# A helical minibinder against a Translin-associated factor X-interacting protein 1 domain

A tryptophan stands out from one long helix of this target, with a tyrosine roughly a turn away on either side. The target is the Translin-associated factor X-interacting protein 1 N-terminal domain-containing protein from Bdelloidea, and the binder is a 67-residue design with two helices.

Target sequence: MNRKTKLTLGRQDDEIFIPSTNPSTQDDIRQLEERFHVQLYKELALENGLCPKRRQIYDDLFDELIRITKIHGFERGYLLERIKNEYQQWMNTYEELYSSSMAYSIRQYLYKMEEKKNLELTIDNLENDCKQLRDELEKESIKFQNLTEQLDENNQKQDKELRILRNNVQFLQSTNIKIKNDLENTLNQILSSTIFLGEPINYDEKKKTT

Starting binder: DDEEVNRVYKEMIKDLIEIVRKILASDDSGDSGDSGTELLLQFRDKFRDSMREIILEEVEEFLRRRR

Backbone model:
Amino acid sequence: MNRKTKLTLGRQDDEIFIPSTNPSTQDDIRQLEERFHVQLYKELALENGLCPKRRQIYDDLFDELIRITKIHGFERGYLLERIKNEYQQWMNTYEELYSSSMAYSIRQYLYKMEEKKNLELTIDNLENDCKQLRDELEKESIKFQNLTEQLDENNQKQDKELRILRNNVQFLQSTNIKIKNDLENTLNQILSSTIFLGEPINYDEKKKTT
Amino acid sequence: DDEEVNRVYKEMIKDLIEIVRKILASDDSGDSGDSGTELLLQFRDKFRDSMREIILEEVEEFLRRRR
């Protein structure tokens, strides 16, 4: 198998054929690791989490490791490439789920806000209805109290009129009894005088004399 | 969860670098290629387990929020 790495004498690229893979390949990995660290320092001010730039840096590093591995063993490189494709599918699935979870959360917040607003309107309406009913109850209570007072006043007036009428009847009854007694006394006086004077008239003239 | 995914990915890259170094060293010694392939399969399985756990947690969270 021809050695086609690019260290001293060019075979495939501009570099010359490498006498051995070991020194050059290990240096390639070390250089790759240094480049990886430098790129991470460049993004050090970025926020935590899944940053697109950091993800791209890791993807580039992964691609270089696939390239190196394919040079030393195509089947291993192909296996590593399949592994990378699988991880990309997992990352895409995670991003879709995360986005859907955020959208669902936003919809729930909007639904809850609308429900709260509707409930607040219902509470306000019920409070106004209660106030109106309390006012109506108070007005009717006042009307009932006024009617009760009027009824009491009318009953008192009727009681006074009845008492006056009863007293008048009692007075008239007493006056009638007194008048009847006075009349009886007067008639008795007249009859006593008439009996004394009239009896001789019915009987005989002789006895009247005198 | 985003921080956990980033940590898993960073650890995965470090593991991959070491596996590639071992494969290259084994090839220089004239050793068999099966050892390198086994290391890559172990790496694959470790990564699958980590991502499966993260994805399942996110699915469970999504389903819980739908209720």
């Amino acid at each position: 198998m021809n050695r086609k790495t690019k260290l001293t004498l060019g075979r495939q690229d501009d570099e010359i054929f490498i006498p051995s893979t070991n020194p050059s390949t290990q240096d390639d990995i070390r250089q790759l690791e240094e480049r990886f660290h430098v790129q991470l320092y460049k993004e050090l001010a970025l926020e935590n989490g899944l940053c697109p730039k950091r993800r791209q840096i890791y993807d580039d590093l992964f691609d270089e490791l696939i390239r190196i591995t394919k040079i030393h063993g195509f089947e291993r490189g192909y296996l590593l490439e399949r592994i990378k494709n699988e991880y990309q599918q997992w990352m895409n699935t995670y991003e879709e789920l995360y986005s859907s979870s955020m959208a669902y959360s936003i919809r729930q917040y909007l639904y809850k806000m609308e429900e709260k607003k509707n409930l607040e309107l219902t509470i306000d309406n019920l409070e106004n209805d209660c106030k109106q009913l309390r006012d109506e109850l108070e007005k009717e209570s006042i009307k009932f109290q006024n009617l009760t007072e009027q009824l009491d006043e009318n009953n008192q007036k009727q009681d006074k009129e009845l008492r006056i009428l009863r007293n008048n009847v009692q007075f008239l009854q007493s006056t009638n009894i007194k008048i009847k007694n006075d009349l009886e006394n007067t008639l008795n006086q007249i009859l006593s005088s008439t009996i004394f004077l009239g009896e001789p008239i019915n009987y005989d003239e002789k006895k009247k004399t005198t | 969860d985003d921080e956990e995914v980033n940590r898993v990915y960073k650890e995965m890259i470090k593991d991959l670098i070491e596996i590639v170094r071992k494969i290259l060293a084994s090839d220089d010694s004239g050793d068999s290629g099966d050892s390198g392939t086994e290391l890559l399969l172990q790496f694959r399985d470790k990564f699958r387990d980590s991502m499966r756990e993260i994805i399942l947690e996110e699915v469970e969270e999504f389903l819980r929020r739908r209720r």

Nothing here is tested at the bench: all structures and effects on binding are a model's predictions.

The binder's second helix follows the target helix bearing Tyr87, Trp90 and Tyr94. Its first helix runs from target Tyr94, past Tyr58 and Leu65, to His72 and Arg76. Each trial mutates the running best and is compared with it.

## The aromatic face: target Tyr58, Trp90 and Tyr94

Trial 1 is Y9R. Binder Tyr9, in the first helix, rests against target Tyr58 and Tyr87 and hydrogen-bonds to Asp59 and Tyr87. The mutant ranks better and becomes the running best. Arg9 gives up the hydrogen bonds, keeps the packing on both rings and reaches target Met91. Its charge lies near target Arg54, which should repel it, so the advantage may come from a slimmer side chain fitting between the rings.

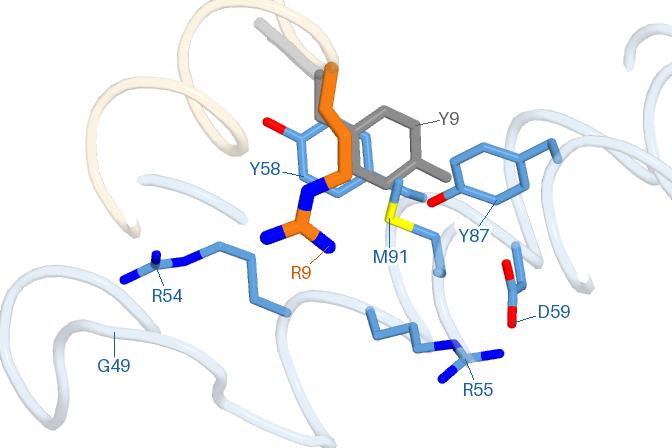
Y9R near target Arg54, Tyr58, Tyr87 and Met91, with the old side chain in gray, the new one in orange and target residues in blue. Dashes in these pictures mark polar contacts in a single prediction; the text follows the consensus of the predictions, so the two can differ.

Trial 2, I55A, shortens a second-helix isoleucine that lies on target Trp90 and Tyr94. This ranks worse. Ala55 still touches Trp90 but meets Tyr94 only through a backbone hydrogen bond. A methyl group probably covers too little of these broad rings.

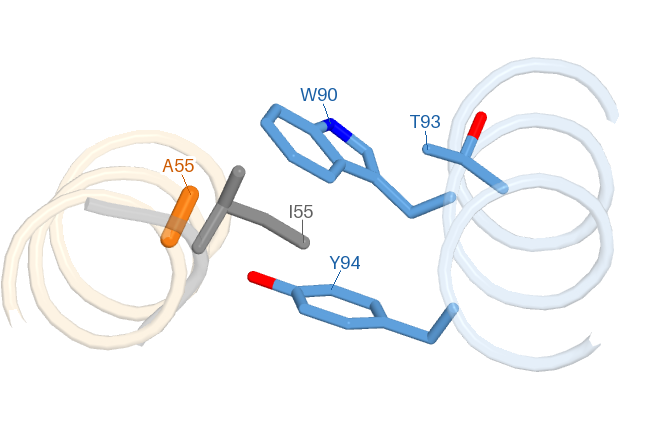
I55A beside target Trp90, Thr93 and Tyr94.

Trial 3 pairs R9M with S26I. Binder Arg9 sits among target Tyr58, Tyr87 and Met91, while Ser26 has no lasting contact. The ranking hardly moves, and Arg9 stays. Met9 packs on the same residues and Ile26 finds no partner, suggesting that position 9 does not need a charge.

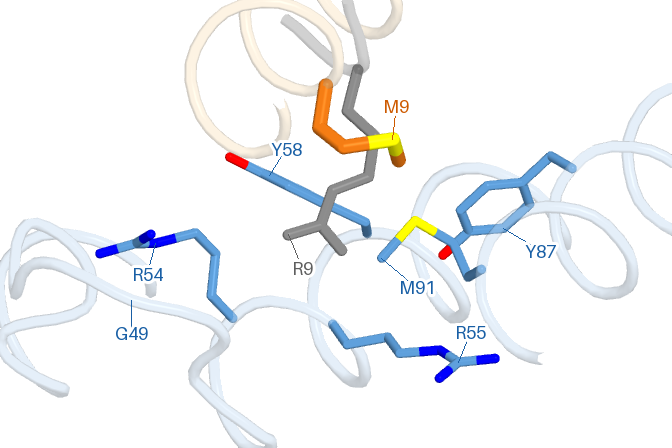
R9M among target Arg54, Tyr58, Tyr87 and Met91.

In trial 4, M51I replaces a binder methionine nestled against target Trp90 and Met91. The design ranks worse. Ile51 keeps both partners, but binder Arg9 loses its packing on target Tyr87 and Met91. Isoleucine branches close to the backbone and may adapt less easily to this crowded spot.

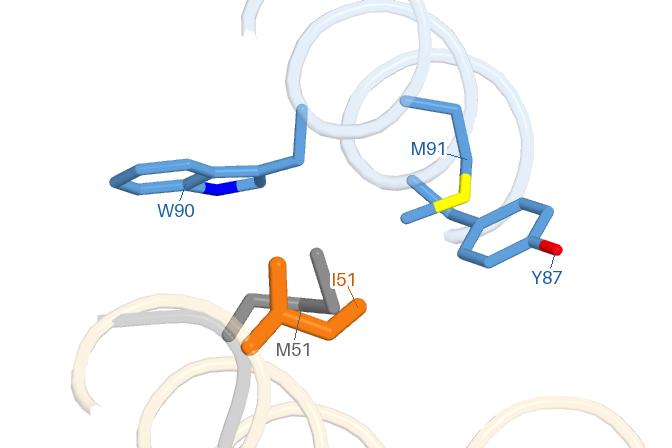
M51I near target Tyr87, Trp90 and Met91, with the old binder laid onto the new pose.

Trial 5 makes I54F, where the binder's isoleucine leans on target Tyr94. It too ranks worse. Phe54 still meets Tyr94, but binder Met51 slips off target Met91 and binder Glu58 off Leu97. The larger ring may disturb how the helix seats.

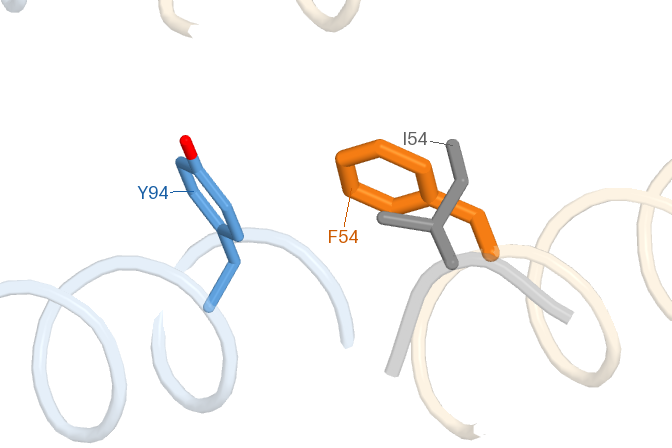
I54F against target Tyr94.

## Target Glu33, Glu86 and the leucine patch

Trial 6 combines R21H and R48Q. Binder Arg21 touches target Ile29 and forms a salt bridge with Glu33, while binder Arg48 forms one with Glu86. The pair ranks worse. His21 now hydrogen-bonds to target Gln26, and Gln48 to Glu86. These bonds may be poor substitutes for charge pairing, though neither mutation can be blamed individually.

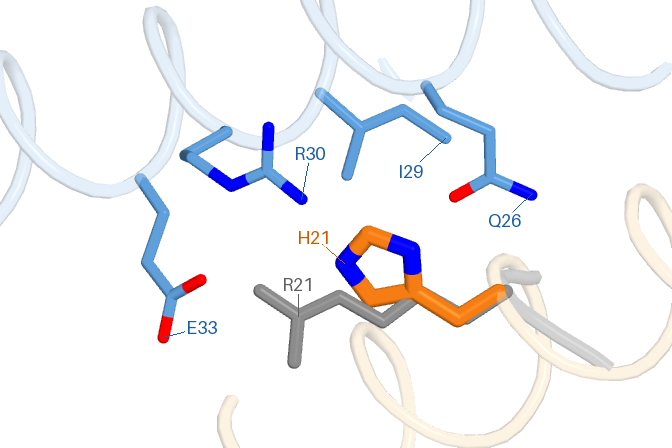
R21H near target Gln26, Ile29, Arg30 and Glu33.

Trial 7 brings I17A and S26T. Binder Ile17 packs against target Glu33, and Ser26 is free of the target. The result ranks far worse. Ala17 still touches Glu33, and Thr26 makes no regular contact. A gap beside nearby target Leu61 and Leu65 is a plausible cause, but I17A is not tested alone.

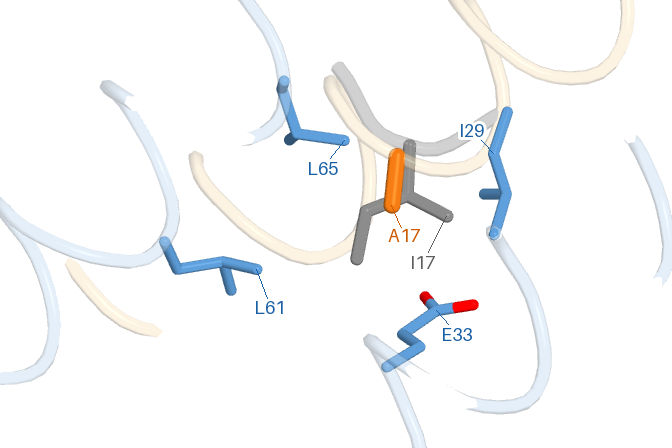
I17A near target Ile29, Glu33, Leu61 and Leu65.

Trial 8 makes L16E, S26R, L41M and V59A. Binder Leu16 sits against target Phe62, Leu65 and Leu80, Leu41 touches Leu79, Val59 touches Leu97, and Ser26 has no partner. This combination ranks far worse. The model cannot place the binder reliably, so there are no new contacts to read. Glu16 is the chief suspect, since burying a charge among hydrophobic residues is costly, but the other mutations may contribute.

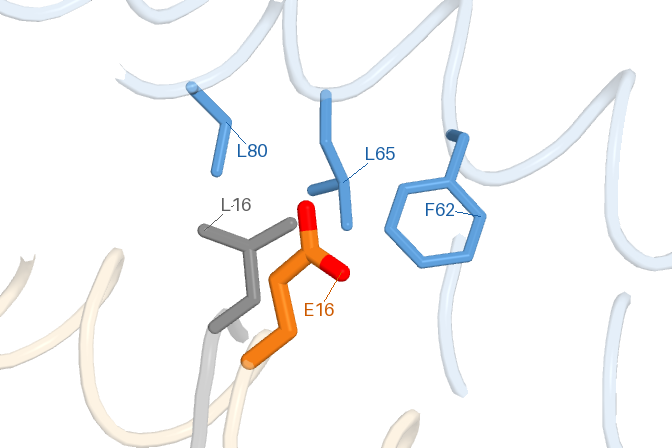
L16E with target Phe62, Leu65 and Leu80.

Trial 9 joins I17L, at the isoleucine facing target Glu33, with L40V, at a second-helix leucine lying on target Arg76 and Leu79. It ranks far worse. Leu17 adds target Leu65, while Val40 trades Arg76 for Leu80. Such modest shifts do not explain so large a drop.

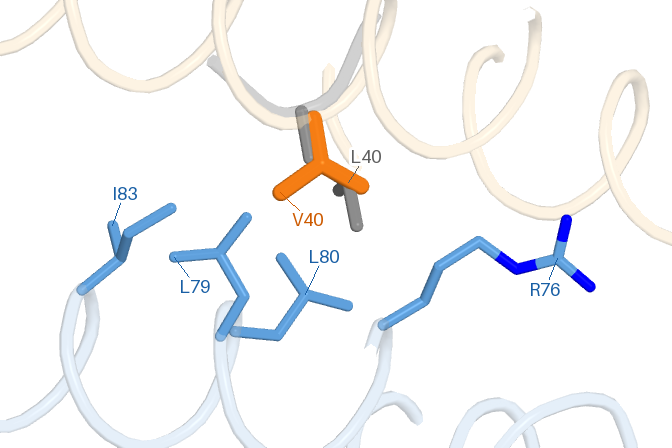
L40V beside target Arg76, Leu79, Leu80 and Ile83.

Trial 10 applies I13V, R48K, E58A and V59A. Binder Ile13 touches target Phe36 and Leu61, Arg48 pairs with Glu86, Glu58 lies along Tyr94 and Leu97, and Val59 also meets Leu97. Together the mutations rank worse. Val13 keeps its partners and adds target Tyr58, but Lys48 forms no salt bridge, and the alanines leave target Leu97 almost uncovered. Either loss could account for the decline.

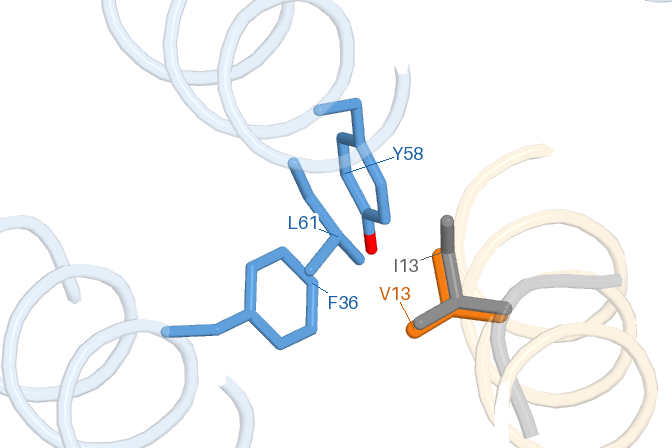
I13V among target Phe36, Tyr58 and Leu61.

## Along the helix from target Tyr87 to Tyr104

Trial 11, F47A, removes a binder ring that rests on target Tyr87 and Trp90. The design ranks about the same and is not carried forward. Ala47 no longer holds any contact, but binder Met51 picks up Tyr87, which may compensate. A large residue in the interface is not necessarily an essential one.

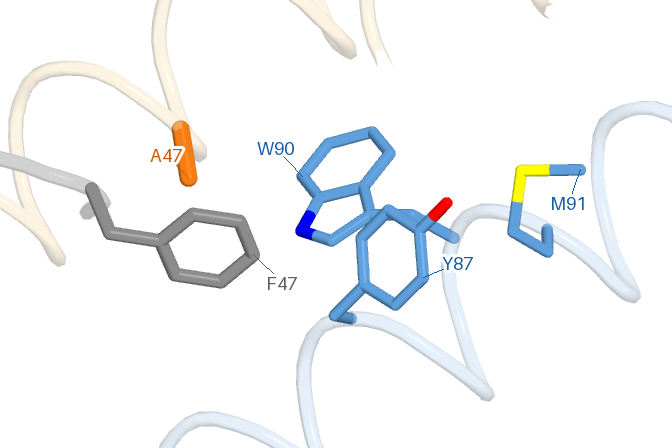
F47A near target Tyr87, Trp90 and Met91.

Trial 12 makes D2A, D27N, R48I and R66E. Binder Asp2 hydrogen-bonds to target Tyr94 and touches Gly49 and Tyr98. Binder Asp27 and Arg48 form salt bridges with target Arg76 and Glu86, respectively, and Arg66 lies on Tyr104. The variant ranks worse. Ala2 bonds to Tyr94 through the backbone, Asn27 hydrogen-bonds to Arg76 and the backbone of target His72, Ile48 moves onto Trp90, and Glu66 hydrogen-bonds to Tyr104. Losing the original charge pairs may matter, even though binder Arg44 takes over the bridge to Glu86.

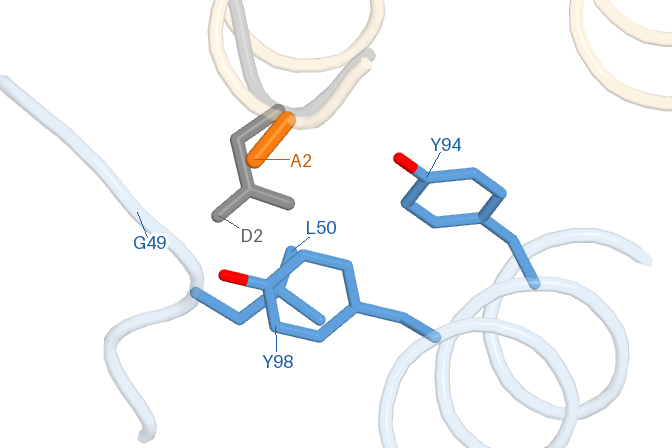
D2A near target Gly49, Leu50, Tyr94 and Tyr98.

In trial 13, R66N alone alters the binder arginine lying on target Tyr104. The ranking is essentially unchanged, and the running best stands. Asn66 also packs on that ring, so the contact seems to require neither length nor charge.

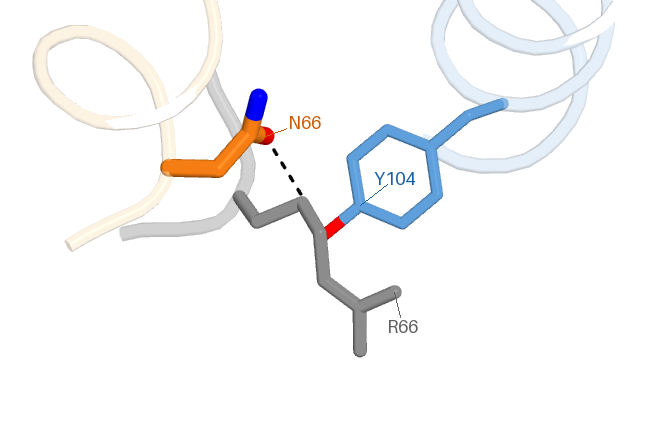
R66N beside target Tyr104.

Trial 14 combines D1V, N6L, R9I and E58M. Binder Asp1 grazes target Tyr94, Asn6 grazes Arg54 and Tyr58, Arg9 lies on Tyr58, Tyr87 and Met91, and Glu58 on Tyr94 and Leu97. The design ranks level with the running best and is set aside. Val1 remains peripheral, Leu6 packs on target Arg54, Ile9 swaps Tyr87 for Leu50, and Met58 adds Tyr98. Binder Val5 and Ile54 lose packing, however, which may cancel the gains.

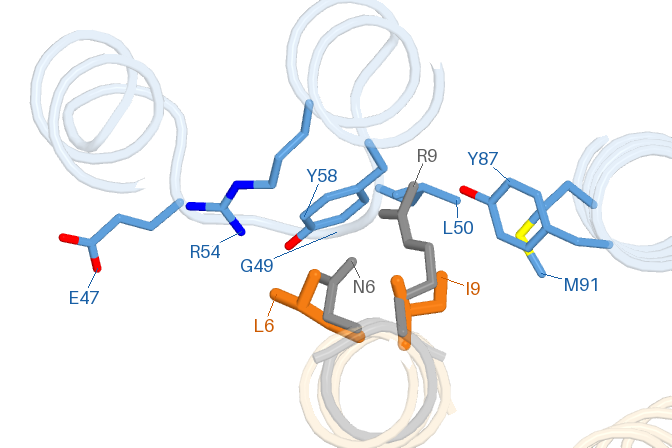
R9I and N6L near target Leu50, Arg54, Tyr58, Tyr87 and Met91.

Trial 15, I54V, trims a single carbon from the binder isoleucine on target Tyr94. It ranks far worse. Val54 still touches Tyr94, so the contacts offer no explanation. Since phenylalanine also loses here, the position may demand a close match in size and shape.

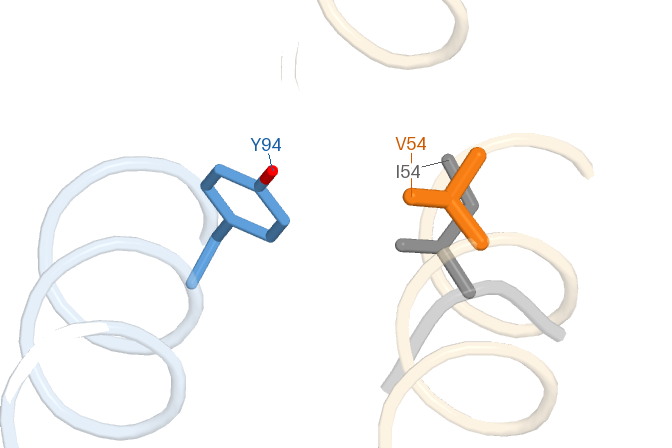
I54V against target Tyr94.

## Around target Ile29, Leu65 and His72

Trial 16 pairs L24V with R66A. Binder Leu24 touches target Thr25, Ile29 and His72, and Arg66 rests on Tyr104. This pair ranks better, and both mutations enter the running best. Val24 keeps the same partners, binder Asp27 now packs on His72, and Ala66 touches Tyr104 with an added backbone hydrogen bond. Smaller side chains may let the ends of the interface settle closer, though the credit cannot be divided.

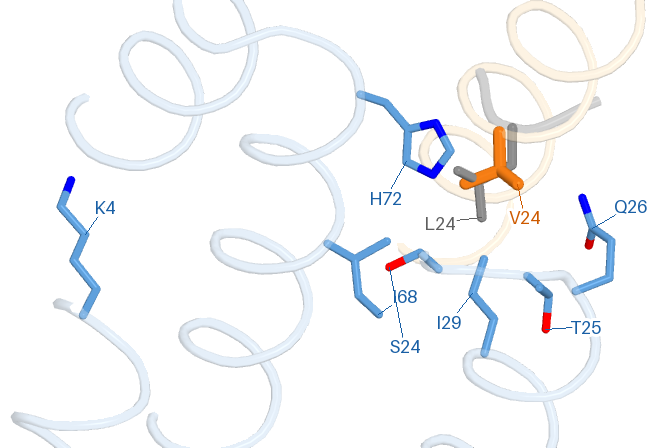
L24V near target Thr25, Gln26, Ile29 and His72.

Trial 17 makes D1S, V5L, I17F and R67Q. Binder Asp1 has a backbone hydrogen bond to target Tyr94, Val5 touches Met91 and Tyr94, Ile17 touches Glu33 and Leu65, and Arg67 is unengaged. The design ranks better, and all these mutations are kept. Ser1 and Gln67 only brush the target, and Leu5 retains valine's partners. Phe17 spreads across target Ile29, Leu32, Glu33, Leu61 and Leu65. Filling that hollow more fully is the likeliest explanation, although no variant isolates it.

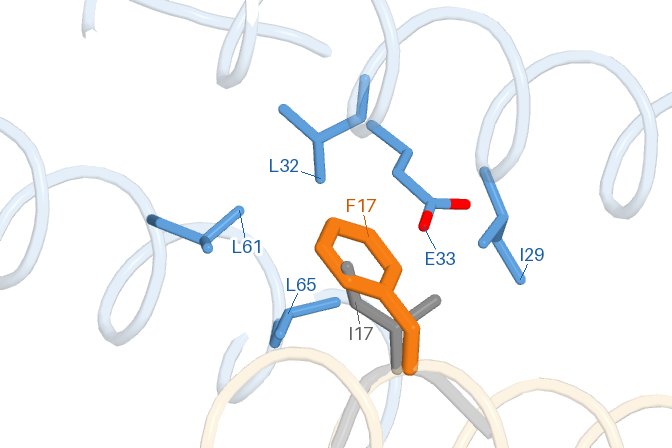
I17F among target Ile29, Leu32, Glu33, Leu61 and Leu65.

Trial 18 applies R9Y, V20G, L40W and R48K. Binder Arg9 lies on target Tyr58 and Tyr87, Val20 on Leu65, and Leu40 on Arg76, Leu79 and Ile83, while Arg48 pairs with Glu86. The outcome ranks far worse, with no dependable binding arrangement predicted. R9Y reverses an earlier gain, glycine removes packing and tends to destabilize helices, and tryptophan may crowd position 40. Any of these, or the change to Lys48, could contribute.

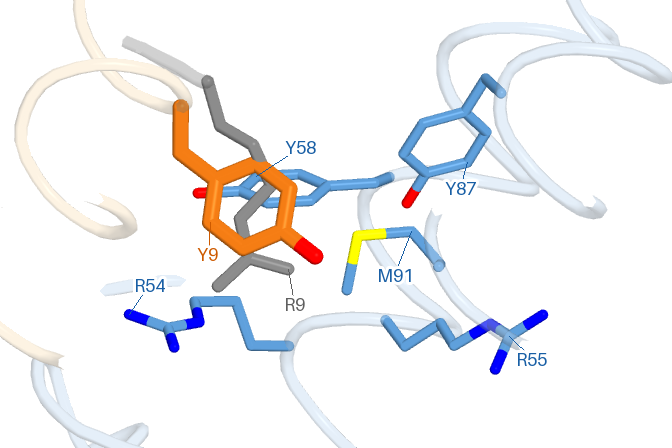
R9Y near target Arg54, Tyr58, Tyr87 and Met91.

## The whole interface

The best design comes from trial 17 and carries D1S, V5L, Y9R, I17F, L24V, R66A and R67Q. It ranks far better than the start, and its interface is predicted with confidence.

Final binder: SDEELNRVRKEMIKDLFEIVRKIVASDDSGDSGDSGTELLLQFRDKFRDSMREIILEEVEEFLRRAQ

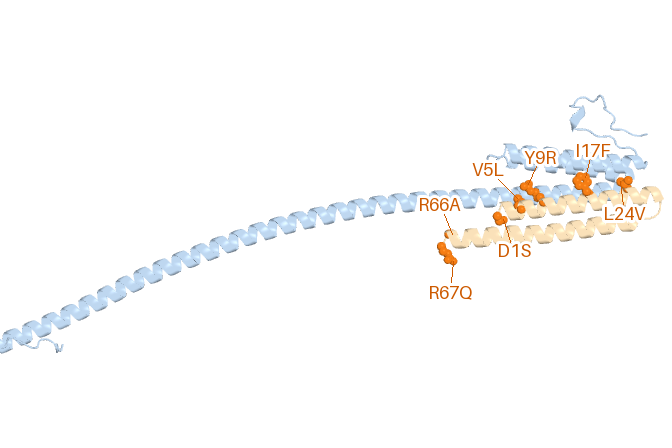
The final complex, with the target in pale blue, the binder in pale orange and side chains that differ from the start as orange spheres.

The predictions favor a well-fitted hydrophobic strip on each binder helix. The clearest evidence concerns target Trp90, Met91 and Tyr94, where binder Met51, Ile54 and Ile55 each outrank every replacement tried. Binder position 9 does better with arginine than tyrosine, and methionine or isoleucine appears acceptable.

Evidence from combined mutations is less certain. It favors Phe17 in the hollow by target Leu61 and Leu65, with binder Leu16, Val20 and Leu40 covering the neighboring hydrophobic surface and Val59 on target Leu97. Compact side chains suit binder positions 24 and 66, and position 47 can spare its ring. At the edges, the preferred designs keep binder Arg21, Asp27 and Arg48 paired with target Glu33, Arg76 and Glu86.

For predicted binding, avoid resizing Ile54, shrinking residues 17, 20 or 55, burying a charge at position 16, and giving up the salt bridges.